Student: The target is a phage-related protein from Clostridium: MKDKYTFPAVFEREENQYCVNFPDLGCATFGDNLDEAMYMAKDLLEGYLWGLEDEGEKIPAATNPEDVKVTKGQFVVPITAHMVDIRNEMMNKSVNKNVTLPRWLNKIAEENKINFSQVLQSAIKERLNIRN

The starting minibinder is: SDAVKILRAIRQMPIEGPDGDVEEFKKRRLSVALDKFLERQEGNTYTFEAFTRESTYRLRGRLEDDGTLRLESIEEIDQ

A model of the two together, with the target as the first chain:
Amino acid sequence: MKDKYTFPAVFEREENQYCVNFPDLGCATFGDNLDEAMYMAKDLLEGYLWGLEDEGEKIPAATNPEDVKVTKGQFVVPITAHMVDIRNEMMNKSVNKNVTLPRWLNKIAEENKINFSQVLQSAIKERLNIRN
Amino acid sequence: SDAVKILRAIRQMPIEGPDGDVEEFKKRRLSVALDKFLERQEGNTYTFEAFTRESTYRLRGRLEDDGTLRLESIEEIDQ
Repeated sequence: MKDKYTFPAVFEREENQYCVNFPDLGCATFGDNLDEAMYMAKDLLEGYLWGLEDEGEKIPAATNPEDVKVTKGQFVVPITAHMVDIRNEMMNKSVNKNVTLPRWLNKIAEENKINFSQVLQSAIKERLNIRN
Repeated sequence: SDAVKILRAIRQMPIEGPDGDVEEFKKRRLSVALDKFLERQEGNTYTFEAFTRESTYRLRGRLEDDGTLRLESIEEIDQ
């Protein structure tokens, strides 16, 4: 699993916007100006590649920028994804879990204003010997 | 490409967003992945996904005879 990937993106100005697509990946985004389009291209690439990693899919080989076919009005920009930050961001997102408790235990916990999420997290970490 | 056509349709259509504010929804930073087009329905109607880092949306659209894609609905879905 690599920490960096560089893929060619095809940019095309359309009226007051730039459309961006990655021919190797089949994904696209846009920006209202070039700076935003550059930001969105990096954001898309990182998110898309993380999605492939999370699903256990292979990341395709990148085409060299000079080999990408473009038409009049299009240009190629190599975009580099940095995977460490997005992996950390995605792993730290909270998820909802539906759990059930015996009625007597739930009543006591609510009367004592227990934070169920905090208690559950602490219990999982303790059982698995996780120290963060 | 089909992803670019989808993005153009999203930017230009008068469709209610998930919270009912069309103009606020259009400001969201959306991207489209073509591999989600594999849920294509029979005929000219497409189901596909668009996303931000926070949310995934399922969209349904119709490809018109002139080649434009008209989005019919958008729904926020669980990741």

Tutor: All structures here are computed, and every verdict on binding is a prediction from a modeled interface, not a measurement.

Student: What does Ala3Gly + Arg8Trp + Leu30Asn do to the binder?

Tutor: It ranks lower, with no reliable placement on the target. Arg8, in the binder's first helix, normally forms a salt bridge with the target's Glu14, which tryptophan cannot do. Glycine may also loosen that helix.

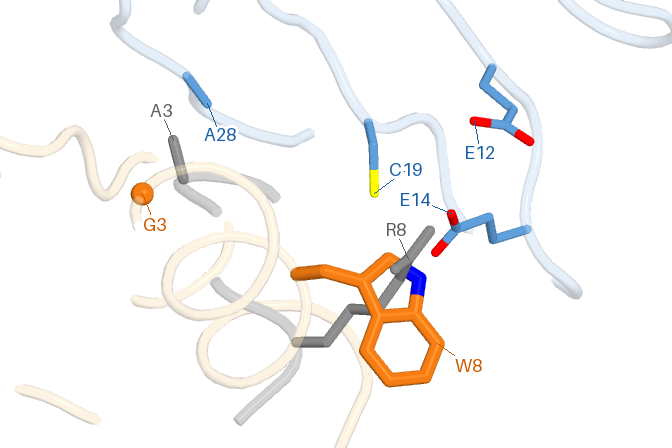
Arg8Trp and Ala3Gly laid onto the earlier pose near target Glu14 and Ala28, with old side chains gray, new ones orange and target residues blue. Dashes in these pictures mark polar contacts in a single prediction; the text follows the consensus of the predictions, so the two can differ.

Student: How about Ala3Gln + Arg53Gly?

Tutor: This is a poorer predicted binder, and its position is uncertain. The binder's loop residue Arg53 pairs with the target's acidic Asp43, Glu46 and Glu89 and rests against Ile86. Losing that side chain probably matters more than changing Ala3, which only grazes target Ala28.

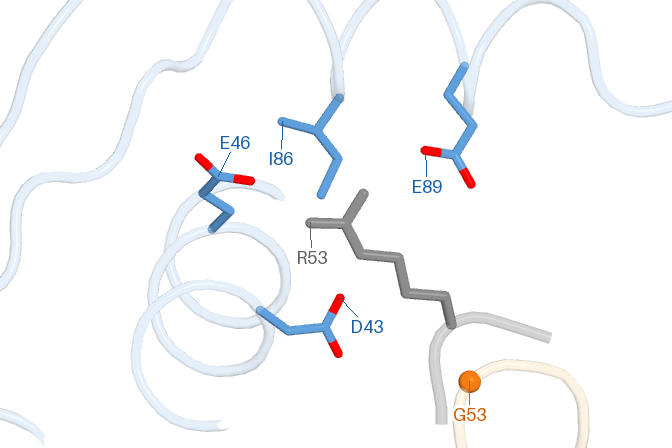
Arg53Gly laid onto the earlier pose, beside target Asp43, Glu46, Ile86 and Glu89.

Student: And Arg8Gln + Arg11Gln?

Tutor: Predicted binding is essentially unchanged. Gln8 hydrogen-bonds to target Glu14 in place of the salt bridge, and Gln11 lies against target Phe30 as arginine did, although binder Val4 loses target Cys19. Long polar side chains seem adequate here. The starting design stays.

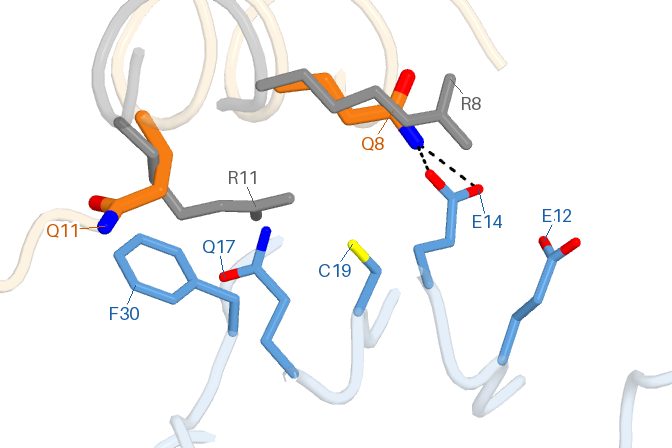
Arg8Gln and Arg11Gln near target Glu14, Gln17 and Phe30.

Student: What comes of Arg29Met + Gln79Asp?

Tutor: The candidate underperforms in silico, without a dependable pose. The binder's Arg29, in a loop, lay against target Tyr39 and Met40, while its terminal Gln79 brushed target Lys93. Methionine keeps the length but drops the charge, a possible drawback near target Glu36.

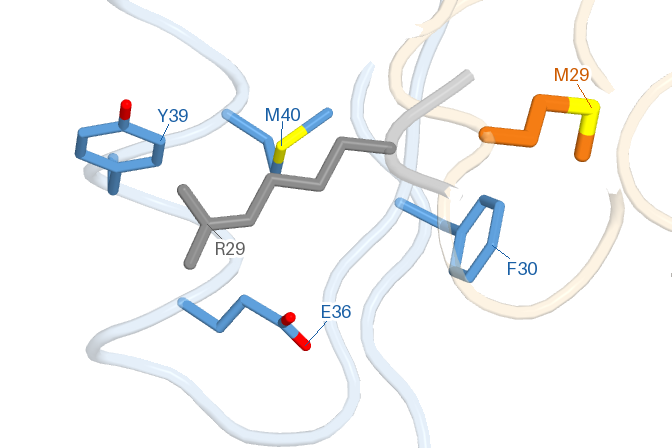
Arg29Met laid onto the earlier pose, near target Phe30, Glu36, Tyr39 and Met40.

Student: What about Leu7Asn + Arg8Met?

Tutor: The predicted effect is negative, and the binding arrangement is unresolved. Binder Leu7 covered target Thr29 and Phe30, a surface that polar asparagine may suit poorly. Methionine, meanwhile, offers target Glu14 neither a charge nor a hydrogen-bond donor.

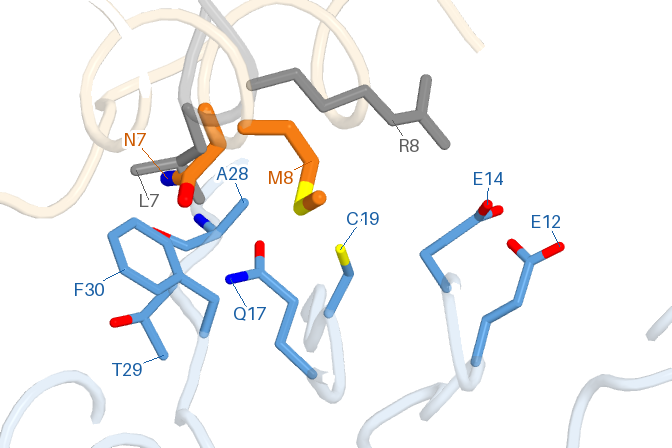
Leu7Asn and Arg8Met with target Glu14, Thr29 and Phe30.

Student: How does Leu30Val + Ser31Arg fare?

Tutor: It ranks lower and finds no convincing fit. Binder Leu30 hydrogen-bonds to target Thr29 through its backbone, which valine could also do. Ser31, on the binder's third strand, bonds to that same threonine and nestles against target Leu44, where arginine may be too large.

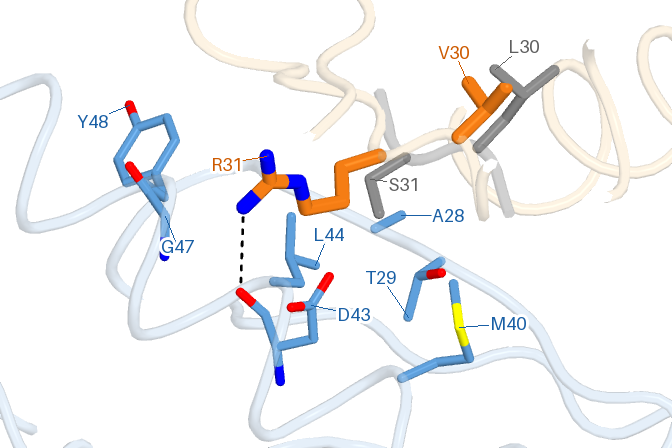
Leu30Val and Ser31Arg near target Thr29, Asp43 and Leu44.

Student: And Val4Ala + Leu7Ser + Ser31Arg?

Tutor: Predicted binding is reduced, with no trustworthy pose to inspect. Besides enlarging Ser31, this trims the helix residues that touched the target's Cys19, Thr29 and Phe30. Any of the replacements could be responsible.

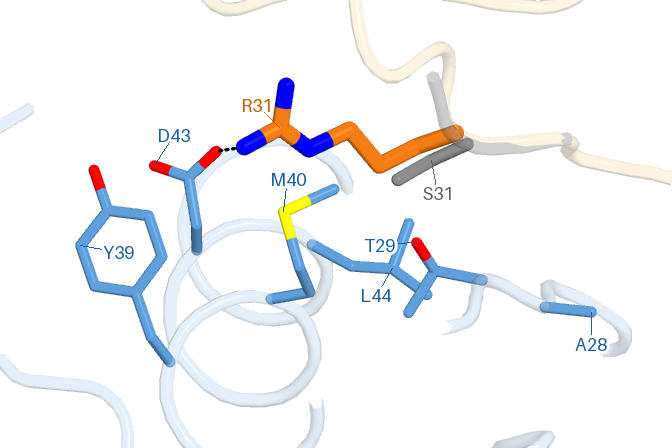
Ser31Arg among target Thr29, Met40, Asp43 and Leu44.

Student: What happens with Arg11Phe + Arg53Leu?

Tutor: It underperforms in silico and cannot be placed with confidence. Phenylalanine could in principle take over Arg11's contact with target Phe30, but leucine cannot pair with the target's acidic cluster, making Arg53Leu the likelier cause.

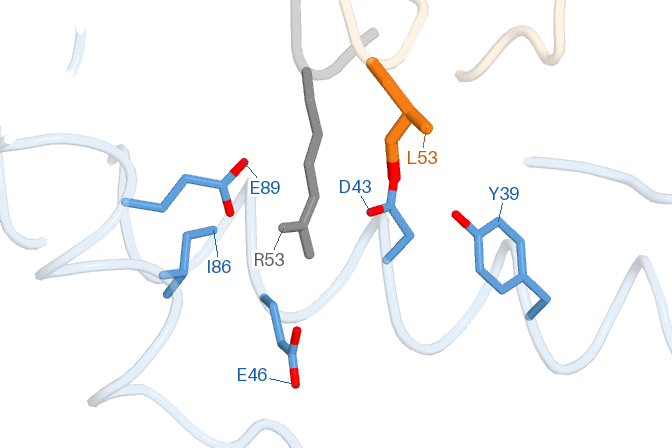
Arg53Leu facing target Asp43, Glu46, Ile86 and Glu89.

Student: How about Asp21Asn + Ser31Ile + Asp35Gln?

Tutor: That gives a poorer predicted binder of uncertain orientation. Binder Asp21 had no lasting target contact, and Asp35 only skimmed target Gly26 and Tyr48. Suspicion falls on isoleucine, which adds bulk and lacks the serine hydroxyl that can bond to target Thr29.

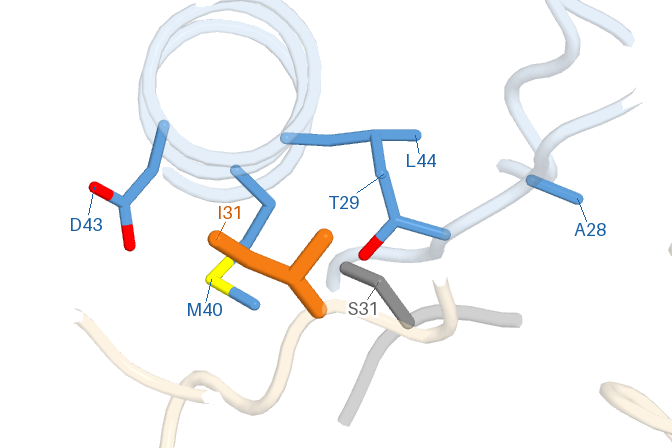
Ser31Ile beside target Thr29, Met40 and Leu44.

Student: What does Val4Lys + Leu7Trp + Asp35Ile give?

Tutor: The predicted effect is negative, and no clear pose emerges. Lysine puts a charge where binder Val4 met target Cys19, and tryptophan may crowd the space Leu7 filled beside target Thr29 and Phe30.

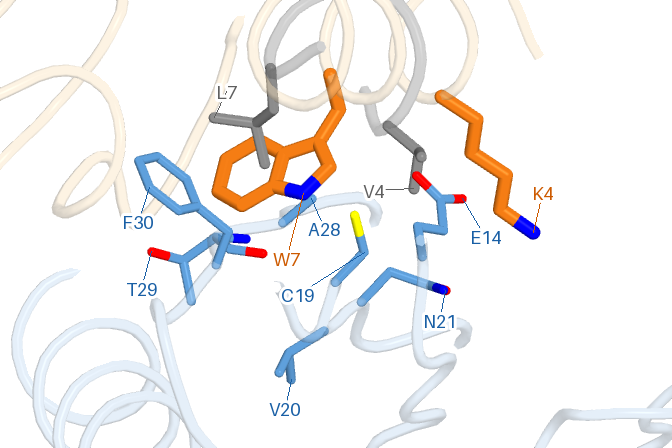
Val4Lys and Leu7Trp laid onto the earlier pose, near target Cys19, Thr29 and Phe30.

Student: And Ala3Lys + Asp35Glu + Phe51Leu?

Tutor: It ranks lower, with its placement in doubt. Phe51, on the binder's fourth strand, rested on target Leu44, and leucine may not reach as well. The other positions made only glancing contacts, though longer charged side chains there could also interfere.

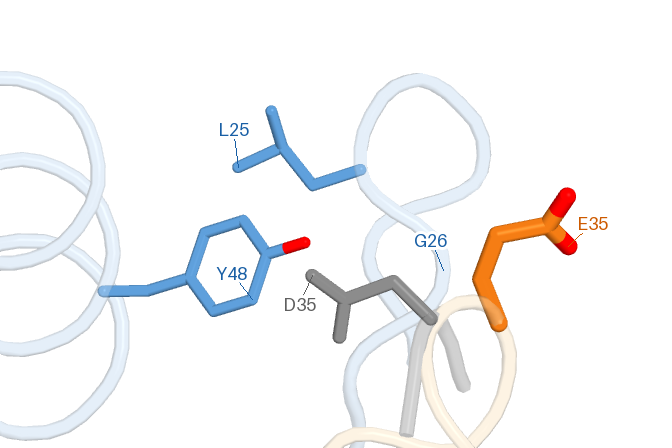
Asp35Glu near target Leu25, Gly26 and Tyr48.

Student: What about Leu7Met + Arg29Lys + Thr52Asn?

Tutor: Predicted binding is improved. Lys29 leaves the target's Tyr39 and Met40 to lie against its Phe30 and form salt bridges with its Asp32 and Glu36. Flexible Met7 keeps leucine's contacts and adds target Ala28, while binder Ala3 and Val4 gain target Cys27 and Asn21, respectively. Position 52 has no steady contact either way. The new charge pairs and helix packing may both help, and all three replacements carry forward.

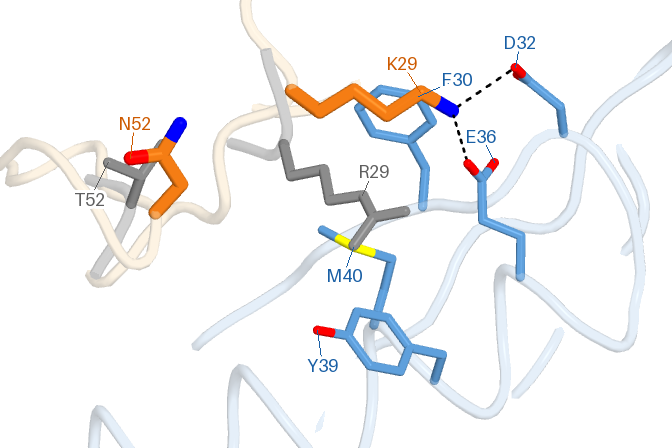
Arg29Lys and Thr52Asn, with target Phe30, Asp32, Glu36, Tyr39 and Met40.

Student: From there, how does Ala3Val + Ala33Ser do?

Tutor: It outperforms the best design so far in silico, and both are kept. Val3 meets target Asn21, where alanine met Cys27. On the third strand, Ser33 only grazes target Gly26, Cys27 and Tyr48, whereas alanine sat against that tyrosine. Binder Lys26 and Val32 gain packing on target Phe30 and Ala28, while Gln79 loses a hydrogen bond to target Lys93. These mixed shifts offer no clear explanation.

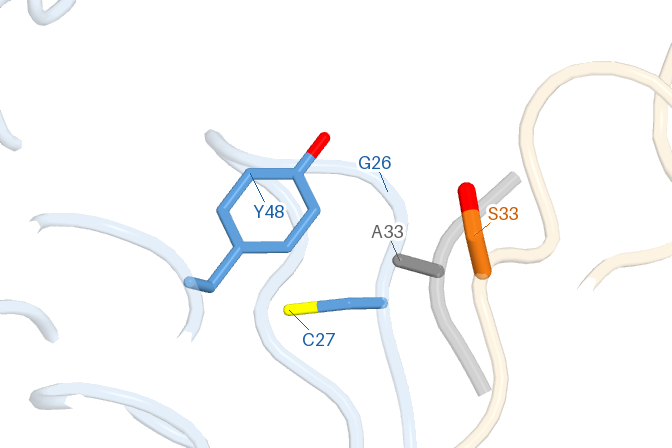
Ala33Ser beside target Gly26, Cys27 and Tyr48.

Student: And Phe25Val + Asp35Glu + Glu54Pro?

Tutor: Predicted binding is sharply reduced, with no credible pose. Of these binder loop residues, only Glu54 even brushed the target, at Lys93, so lost contacts explain little. Proline might distort the backbone next to Arg53.

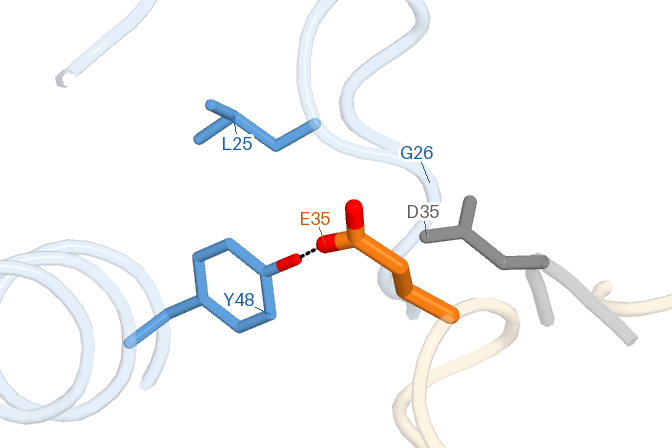
Asp35Glu with target Leu25, Gly26 and Tyr48.

Student: What is the result of Arg8Ala + Ser31Asn?

Tutor: It ranks far lower. Ala8 gives up the salt bridge to target Glu14 and only skims Gln17, and binder Met7 loses target Cys19. Asn31 retains the bond to target Thr29 and the contact with Leu44. The missing polar partner for Glu14 is a plausible cause, though asparagine's extra bulk may contribute.

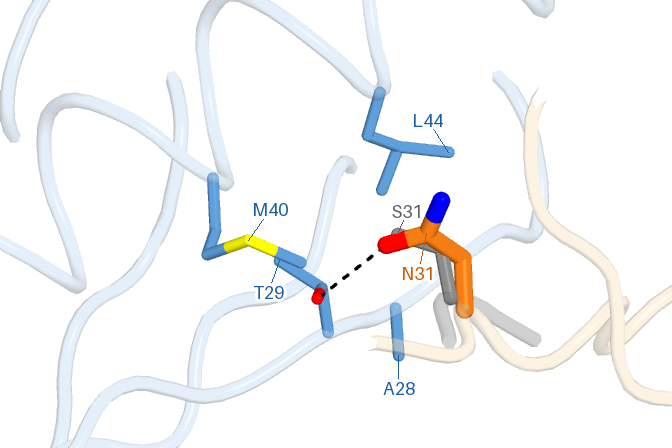
Ser31Asn near target Ala28, Thr29, Met40 and Leu44.

Student: How about Met7Ala + Arg40Glu?

Tutor: This is a better predicted binder, and both replacements stay. Ala7 touches only target Phe30, whereas methionine also reached Cys19, Ala28 and Thr29. Binder position 40 has no persistent contact before or after. Elsewhere, binder Asp35 settles against target Gly26, and Lys36 gains a salt bridge to target Glu55. A small, helix-friendly residue may let the binder seat differently, but the charge reversal could matter too.

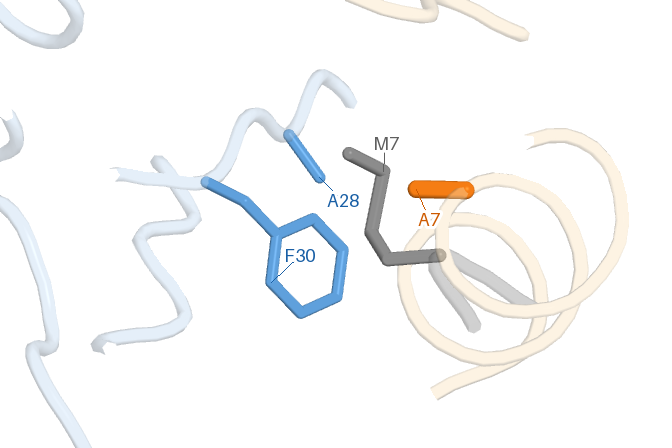
Met7Ala near target Ala28 and Phe30, with the old binder laid onto the new pose.

Student: What does Arg28Gln + Phe37Asn do?

Tutor: It ranks about level, so neither is adopted. Both binder loop positions lack steady target contacts, with old or new side chains. Binder Asp35 loses its packing on target Gly26 at no evident cost.

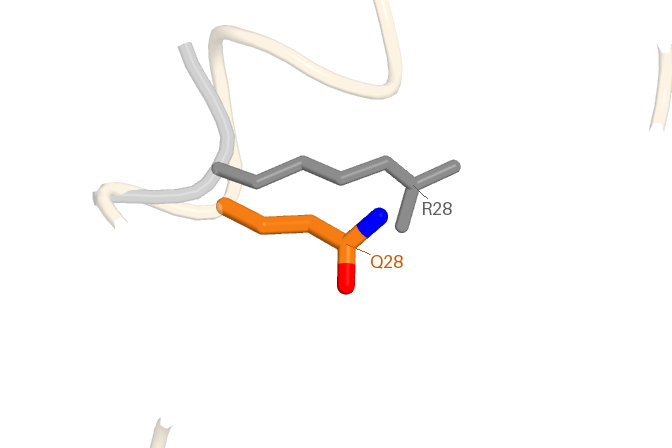
Arg28Gln, with no target residue close enough to draw.

Student: And Arg11Asn + Ser31Arg + Lys36Leu?

Tutor: The predicted effect is strongly negative. Binder Arg11 hydrogen-bonded to the target's Gln17, lay on its Phe30 and paired with its Asp32. The shorter asparagine does none of this. Leu36 forfeits the salt bridge to target Glu55 and just grazes Tyr48. Arg31 trades the hydrogen bond to target Thr29 for a salt bridge with Asp43, and binder Gln12 picks up target Gln17, but these gains apparently do not compensate.

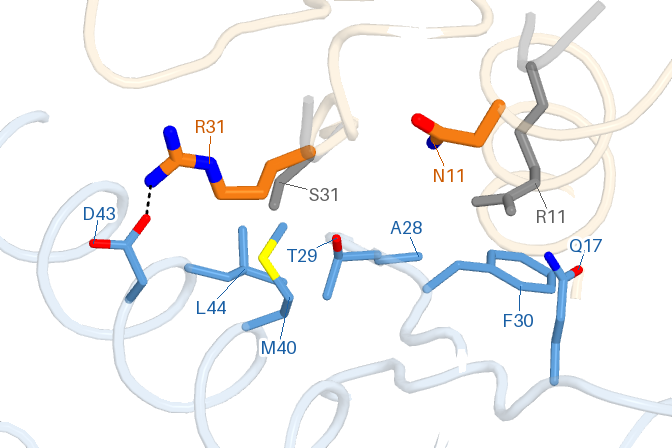
Arg11Asn and Ser31Arg with target Gln17, Thr29, Phe30 and Asp43.

Student: What about Ser33Ala + Arg53Lys + Glu54Gln?

Tutor: It underperforms in silico. Lys53 keeps the salt bridge to target Asp43 and the backbone bond to Lys93, but loses Glu46, Glu89 and Ile86. Arginine's broad guanidinium group seems better able to span those acids. Ala33 touches target Cys27 and Tyr48 as serine did, and Gln54 drops a faint contact with target Lys93. Binder Phe37 gains target Glu57, while Asp35 and Lys36 lose target Gly26 and Glu55.

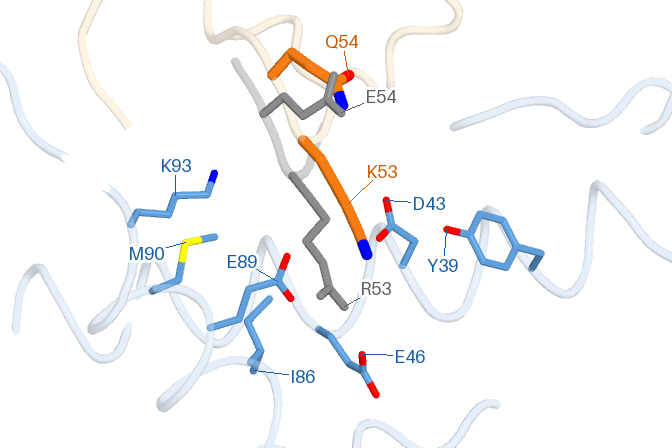
Arg53Lys and Glu54Gln near target Asp43, Glu46, Glu89 and Lys93.

Student: Which design is best overall?

Tutor: The one carrying Ala3Val + Leu7Ala + Arg29Lys + Ala33Ser + Arg40Glu + Thr52Asn, which ranks far higher than the start and has a confidently modeled interface: SDVVKIARAIRQMPIEGPDGDVEEFKKRKLSVSLDKFLEEQEGNTYTFEAFNRESTYRLRGRLEDDGTLRLESIEEIDQ

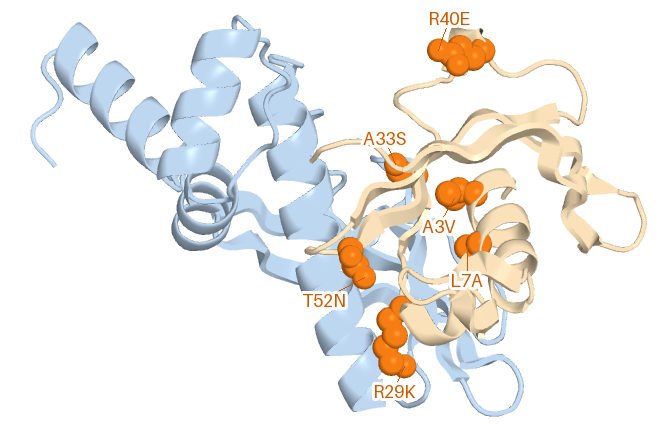
The final complex, with the target pale blue, the binder pale orange and side chains that differ from the start as orange spheres.

Student: So what does this target want from a binder?

Tutor: The predictions favor a strand-like pairing, with the backbones of binder Val32 and Leu34 bonded to target Ala28 and Gly26. Alongside, they favor a small polar Ser31 against target Thr29 and Leu44, a small residue at binder position 33, and Phe51 on target Leu44.

On the binder's first helix, they favor compact nonpolar residues at positions 3, 4 and 7, though methionine also works at 7. Positions 8 and 11 suit long polar side chains, with arginine in the best design and glutamine tolerated in the starting one.

Around this core, they favor positive charges facing the target's acids: Arg53 toward Asp43, Glu46 and Glu89, Lys29 toward Asp32 and Glu36, and Lys36 toward Glu55.

Replacements always came in groups, so blame is inferred. Still, the predictions argue against enlarging binder Ser31, replacing Arg53 even with lysine, making position 8 nonpolar, or putting tryptophan or a short polar residue at position 7.